The target is a bacterial quercetin dioxygenase-like cupin family protein.

Target sequence: MPDLATALARTHTHETEKTDWGRLVWMVSGKLGNSTTMTLGRCYIEPGMENPRHYHPNCDEILHVLQGTIDHSFDDETVRMNAGDTISIPQGVFHNARNVGTDVAIFVISFSTPDRQVIGEN

Starting minibinder: GESPSDIGLTPEEKKEKMKRVIIQGYEKNVKFQKQRYPRKLARNAANADELGAAGVEAKNAEALEKFKDRLVRAVKHKVTQLAKVEAQ

Computed backbone of the complex, before any changes:
């Protein structure tokens, strides 16, 4: 069982992954050593940008919008999400987020695995 | 990028794991589509007062075509991804 020092993820321990469209900030994961069952991160998408469509073969995802407005694809459908909105994305479902606002879009992303896997549509 | 679960795997073991992941993802996608389709039929039936009998029939035909298309896309994507792994 992890002790408190391992369980607590202060901001300086977060792992940032830069991308062409923004960044991912990993707070909890198997790689970080602070969970054996789930992953938690924040996603930042710059105005007008989007991440590539993909799915997770090994986990479900919950995505909760903290800031901004996105068009979130869900298989061949799309829904507009604002701050406060939440979507549950089943394992195997293609999805992505496009920032349709003028500020950076920020959302929390959680996964039912310590080792999130990604398979791109293309 | 190397996944923590890939540590200690040979190149062939990583390839086989990738194939299994692709197949599992395909199976989950198909399972989702099979759950989604009858829910759409039920929603169309529940809207019969607004749609009328002809409207329900039209919506159900559309739902069937989307269901078939989604299954075809799932198979095609699986085949493409497995081919990419095999070529590595």
């Amino acid at each position: 069982m992890p002790d408190l020092a391992t369980a607590l993820a202060r901001t300086h321990t977060h792992e940032t992954e830069k991308t062409d469209w923004g960044r991912l900030v990993w707070m909890v994961s198997g790689k970080l050593g602070n969970s054996t069952t789930m992953t938690l991160g924040r996603c930042y998408i710059e105005p007008g940008m989007e991440n590539p469509r993909h799915y997770h073969p090994n986990c479900d995802e919950i995505l909760h919008v903290l800031q901004g407005t996105i068009d979130h694809s869900f298989d061949d459908e799309t829904v507009r999400m604002n701050a406060g909105d939440t979507i549950s994305i089943p394992q195997g479902v293609f999805h992505n987020a496009r920032n349709v606002g003028t500020d950076v879009a920020i959302f929390v992303i959680s996964f039912s695995t310590p080792d999130r896997q990604v398979i791109g549509e293309n | 990028g190397e996944s923590p679960s890939d540590i200690g795997l040979t190149p062939e073991e990583k390839k086989e794991k990738m194939k299994r992941v692709i197949i599992q993802g395909y199976e989950k996608n198909v399972k989702f589509q099979k759950q989604r389709y009858p829910r759409k039929l039920a929603r169309n039936a529940a809207n019969a007062d607004e749609l009328g009998a002809a409207g329900v029939e039209a919506k159900n035909a559309e739902a069937l075509e989307k269901f078939k298309d989604r299954l075809v896309r799932a198979v095609k994507h699986k085949v493409t991804q497995l081919a990419k792994v095999e070529a590595q």

All structures and outcomes here are computed rather than measured, so real binding may differ.

The first mutant, K40R, is predicted to be damaging compared with the starting design, our initial reference. K40, on the binder's first helix, has no lasting contact with the target, and with arginine there the binder cannot be placed reliably. The charge is unchanged and the contacts offer no explanation. The reference stays as it is.

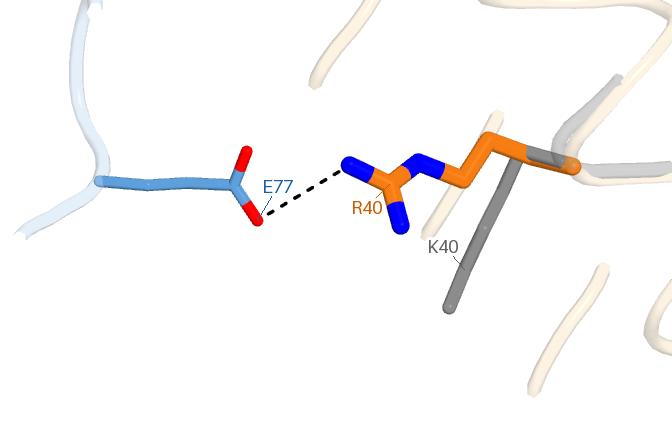
K40R near target E77, with the old side chain in gray, the new one in orange and target residues in blue. Dashes in these pictures mark polar contacts in a single prediction; the text goes by what most predictions agree on, which may be fewer bonds.

With K84I, on the second helix, the modelled interface deteriorates sharply. The lysine hydrogen bonds to the backbone of target N122, whereas the mutant has no dependable bound arrangement. An isoleucine side chain cannot donate a hydrogen bond, which probably accounts for some of the loss. K84 stays.

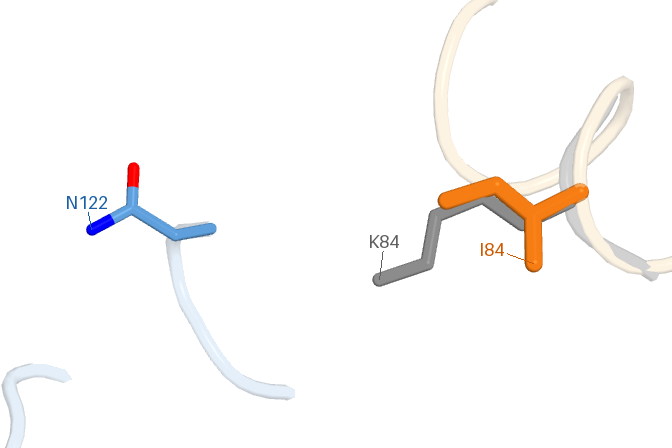
K84I beside target N122, with the mutant overlaid on the reference pose.

Q24M, on the first helix, improves the modelled interface greatly. The glutamine only grazes target P57, while methionine packs against both P57 and N58. A flexible, nonpolar side chain can fit against a proline ring without burying an amide, and that likely suits this target loop. This mutant becomes the reference.

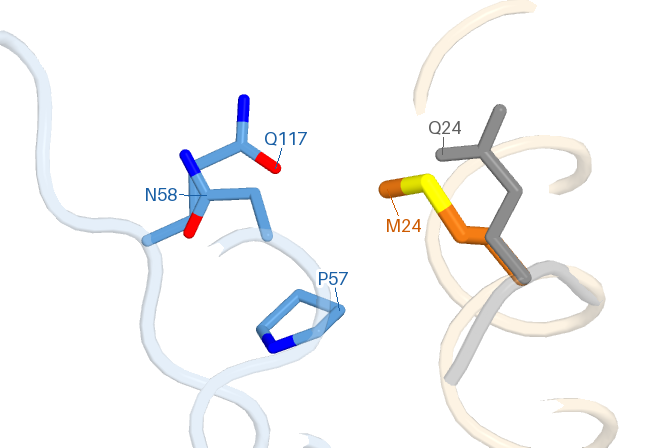
Q24M with target P57, N58 and Q117.

R36F is predicted to be severely damaging. From the first helix, R36 lies against target D75 and forms salt bridges with D75, D76 and E77. With phenylalanine, no convincing complex emerges. The likely cause is that an uncharged ring offers this acidic stretch neither a countercharge nor hydrogen bond donors, and the mutation is dropped.

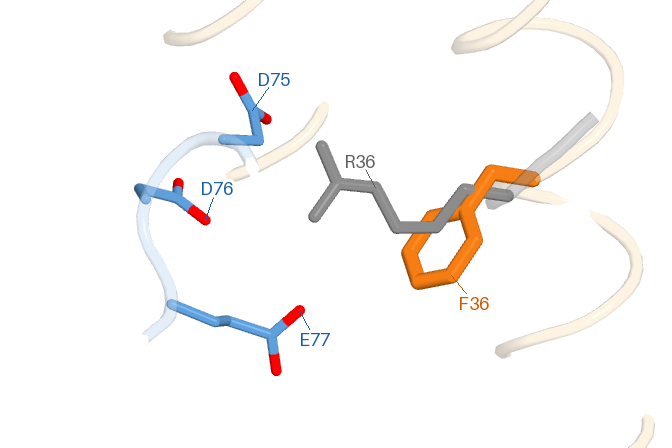
R36F superimposed on the reference pose, next to target D75, D76 and E77.

The modelled interface deteriorates greatly with K28R. Binder K28, on the first helix, rests against target Q91, and the arginine mutant has no well-defined position on the target. Since both residues are positive, the bulkier guanidinium group may be hard to accommodate here. The reference is unchanged.

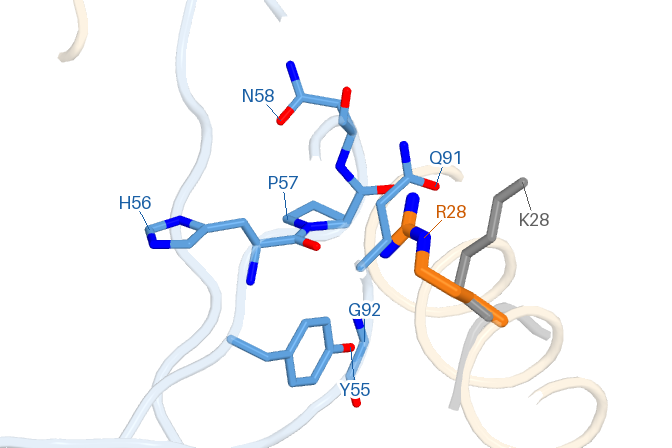
K28R laid onto the reference pose, with target Y55 to N58, Q91 and G92.

Q33M, also on the first helix, is expected to be highly damaging. The glutamine hydrogen bonds to target D75, and the mutant's placement is uncertain. Methionine is similar in length but has no donor for a carboxylate, so the swap that helps beside a proline plausibly fails beside an aspartate. Q33 is kept.

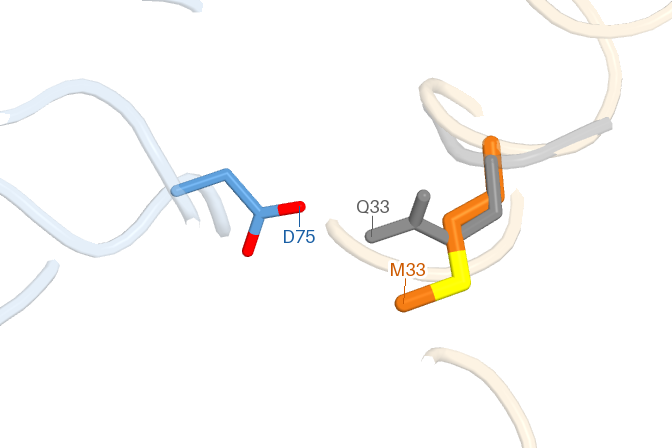
Q33M and target D75, with the mutant overlaid on the reference pose.

Q81S makes the modelled interface deteriorate substantially. On the second helix, Q81 brushes target I119, G120, E121 and N122, while serine keeps no consistent contact. Binder H77, a turn away, also loses its packing against target Y55. The longer side chain may help seat this part of the helix, even though its own contacts are light. The serine is not retained.

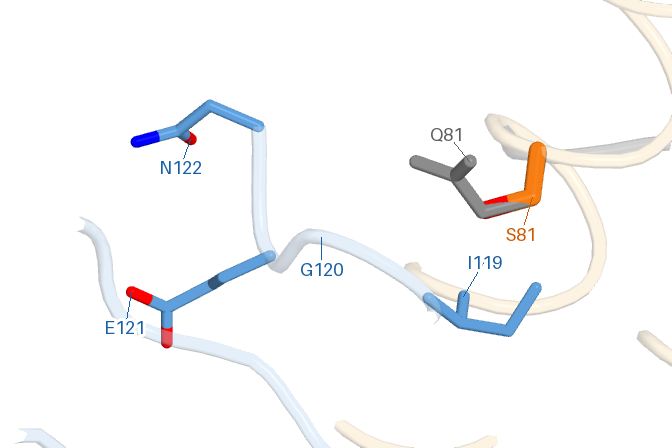
Q81S alongside target I119, G120, E121 and N122.

The next mutant combines G25A, H77Y and K84Q, and is predicted to be very damaging. In the reference, G25 on the first helix sits lightly against target Y55, P57 and G92. On the second helix, H77 packs against target Y55, F94 and E121 and hydrogen bonds to the backbone of G120 and E121, while K84 bonds to the backbone of target N122.

The mutant yields no trustworthy complex. An added methyl group could crowd position 25, tyrosine may not reproduce histidine's hydrogen bond geometry, and glutamine is shorter than lysine and uncharged. These effects cannot be separated, and none of the mutations is kept.

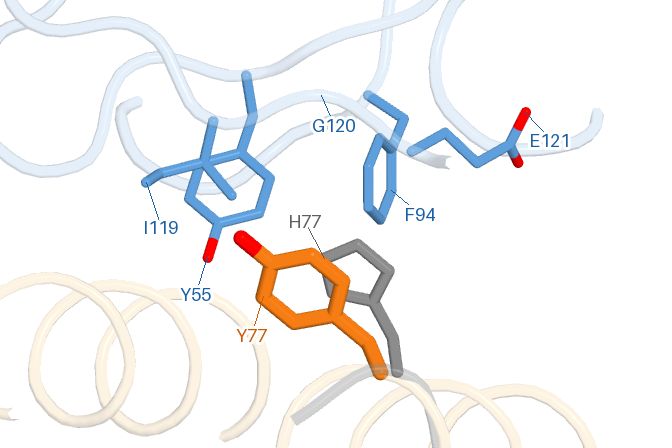
H77Y on the reference pose, among target Y55, F94, I119, G120 and E121.

Y26K brings a large deterioration of the modelled interface and is set aside. Binder Y26, on the first helix, makes only glancing contact with target Y55, yet the lysine mutant cannot be positioned with confidence. That small contact hardly explains the result, though the ring might also support the binder's own fold.

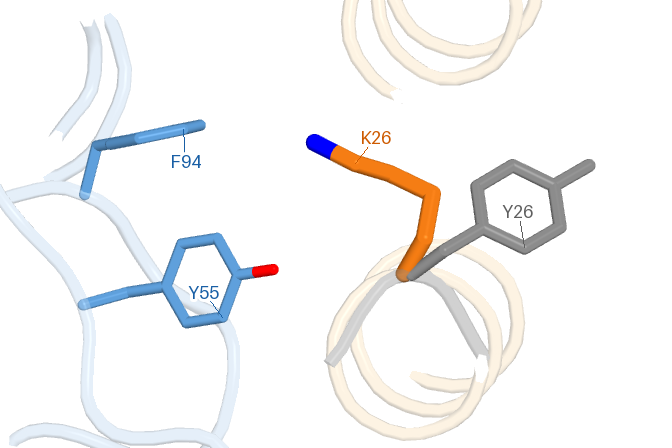
Y26K overlaid on the reference pose, near target Y55 and F94.

S5Y, in the binder's N-terminal loop, is predicted to be strongly damaging. The serine just reaches target D115 in the current reference, and tyrosine packs against P114 and D115. Meanwhile, binder V21 loses its packing against target I119. Fitting the large ring may shift the binder, so that a local gain costs contact elsewhere. S5 remains.

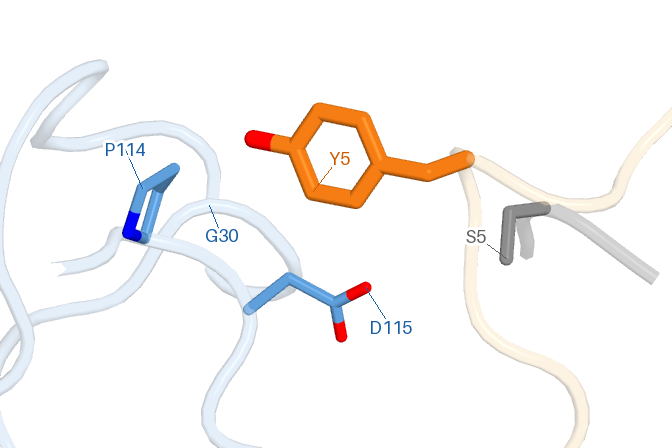
S5Y with target G30, P114 and D115.

When S3L, F32L and R70L are made together, the modelled interface deteriorates severely. Beforehand, S3 in the N-terminal loop skims target D115, F32 on the first helix lies against target F74, D75 and V93, and R70 on the second helix forms a salt bridge with target D76. Afterwards there is no reliable binding mode. Lost aromatic packing and lost charge are both plausible causes, but no single mutation can be blamed. All are discarded.

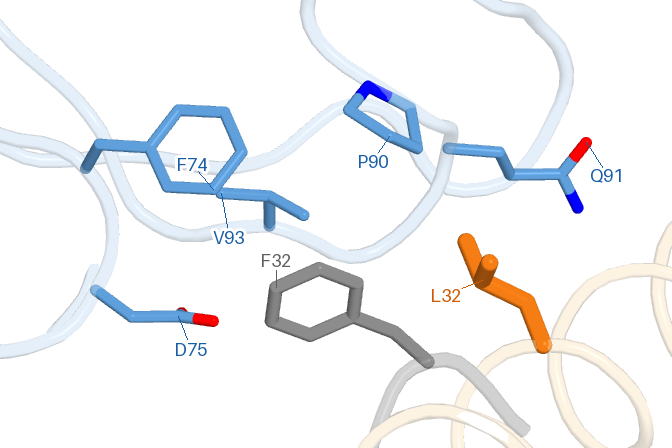
F32L among target F74, D75, P90, Q91 and V93.

R70H on its own is also expected to be very damaging. The arginine pairs with target D76, and the histidine mutant finds no clear position on the target. Histidine is shorter and mostly neutral, so the cost may come from removing a positive charge near the acidic stretch with nothing added to compensate. The reference keeps R70.

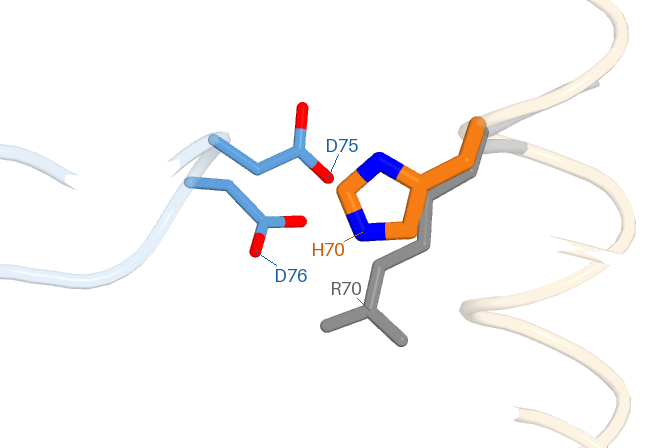
R70H superimposed on the reference pose, beside target D75 and D76.

For N29K, the prediction is a steep deterioration of the interface. N29, on the first helix, sits against target G92 and hydrogen bonds to its backbone, and with lysine the complex is poorly defined. A bond to the backbone demands a particular distance and angle, which a short amide probably meets better than a long, charged side chain. N29 stays.

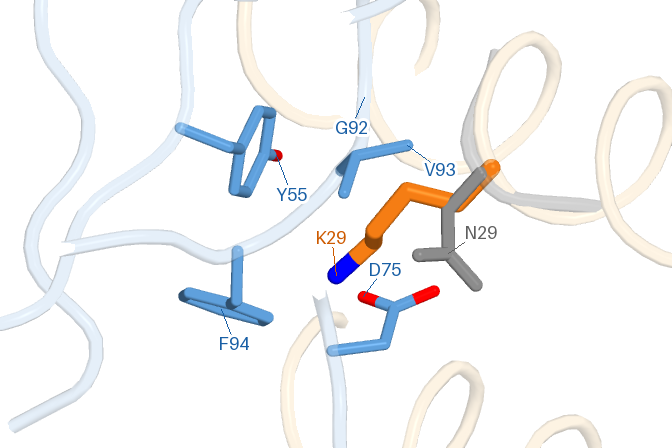
N29K with target Y55, D75, G92, V93 and F94.

K28A is predicted to be advantageous. Alanine packs against target Q91 just as lysine does, so that contact needs neither length nor charge. Together with K28R, this suggests that a small side chain fits best here, and alanine's preference for helices may help as well. The new reference carries Q24M and K28A.

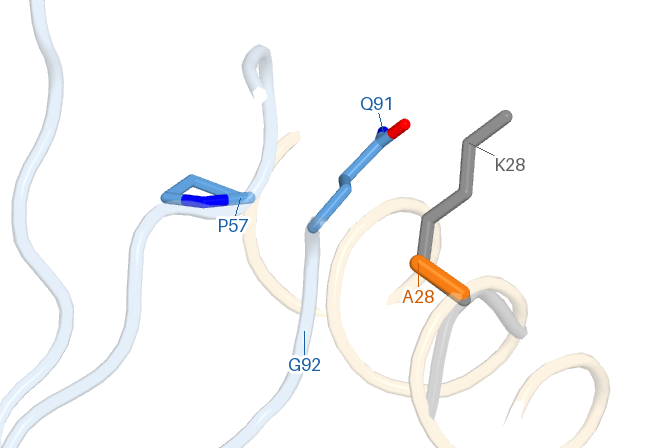
K28A near target P57, Q91 and G92.

K40R, now made in this reference, is predicted to be tolerated, leaving the interface about as good as before. Where lysine has no stable contact, arginine forms a salt bridge with target E77, and binder S5 gains a hydrogen bond to target D115. An exposed salt bridge may do little more than repay the cost of displacing water. The mutation is not adopted here, but the contrast with its earlier result shows that the surrounding sequence matters.

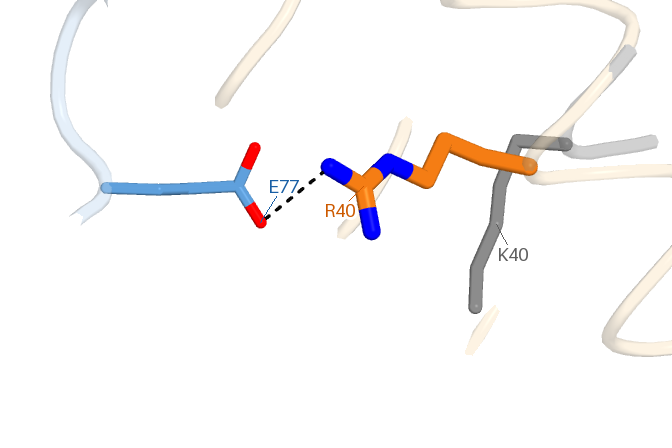
K40R next to target E77.

With S5R, Q33M and R36Q combined, the modelled interface deteriorates heavily. Position 5 still only grazes target D115. M33 loses the hydrogen bond to target D75, and Q36 merely brushes target D75 and E77 in place of the arginine's salt bridges. Elsewhere, binder Y26 gains a backbone hydrogen bond with target Y55, but binder R73 loses its salt bridge to target D76 and binder H77 no longer packs against Y55. A weaker hold on the acidic stretch would fit the earlier results at positions 33 and 36, although each mutation's share is unknown. The reference stands.

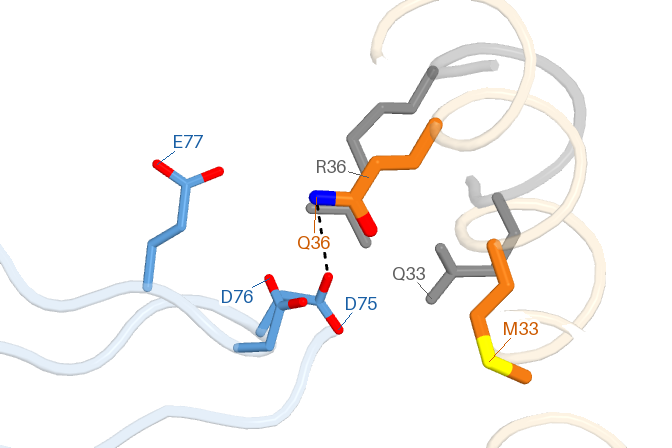
R36Q and Q33M facing target D75, D76 and E77.

With V21L, K40R and R70G combined, the modelled interface improves. On the first helix, V21 packs against target P57, Q117 and I119, and leucine keeps P57 and Q117. R40 forms salt bridges with target D76 and E77 where lysine has no steady partner, while G70 gives up the arginine's bridges to target D75 and D76. Binder R73 switches from target D76 to D75, and binder S5 gains a hydrogen bond to target D115. Packing is lost between binder F32 and target P90, and between binder Q81 and target I119.

One reading is that R40 and R73 now cover the acidic stretch, making R70 dispensable in a way it is not in the R70H mutant. Still, the gain belongs to the combination, and all three mutations are carried forward.

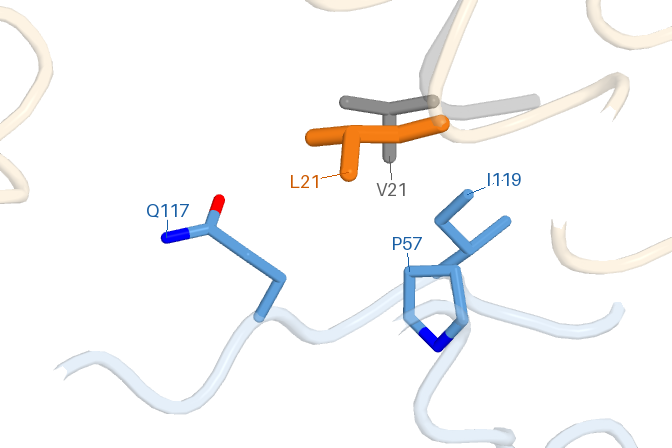
V21L beside target P57, Q117 and I119.

The mutant that adds V21L, K40R and R70G is the best design overall. It also carries Q24M and K28A, and its interface is confidently predicted and greatly improved over the start.

Final sequence: GESPSDIGLTPEEKKEKMKRLIIMGYEANVKFQKQRYPRRLARNAANADELGAAGVEAKNAEALEKFKDGLVRAVKHKVTQLAKVEAQ

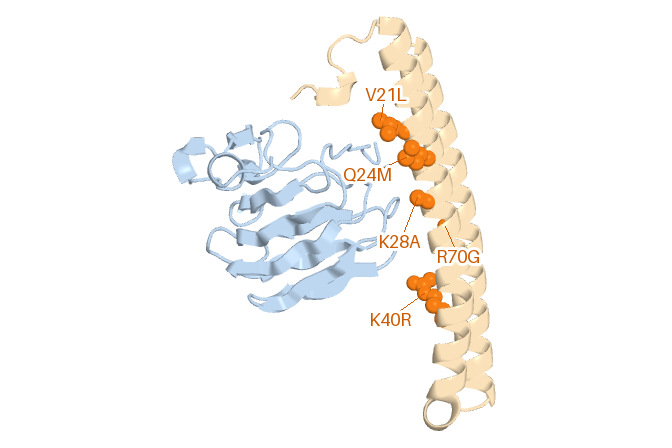
The whole final complex, with the target in pale blue, the binder in pale orange and side chains that differ from the start as orange spheres.

Against this target, the predictions favor a binder that meets the acidic D75, D76 and E77 with positive charge and hydrogen bond donors. Binder R36 and Q33 are central to this, supported by R40 and R73. The supporting charge appears movable, but R70 is only removed successfully in a mutant that also gains R40.

Around that patch, the predictions favor nonpolar side chains of fitting size: methionine at binder position 24 against target P57 and N58, aliphatic residues at 21 and 22 against target P57, Q117 and I119, phenylalanine at 32 against target F74 and V93, and a small alanine at 28 against target Q91. Binder N29, H77 and K84 supply hydrogen bonds to the backbone of the target's loops, and the small, polar S3 and S5 bond to target D115.

The changes to avoid, going by the predictions, are hydrophobic replacements at binder positions 33, 36 and 84, bulkier side chains at 5, 28 and 29, and swaps such as Y26K or Q81S, where a light contact can make a residue look more expendable than it is.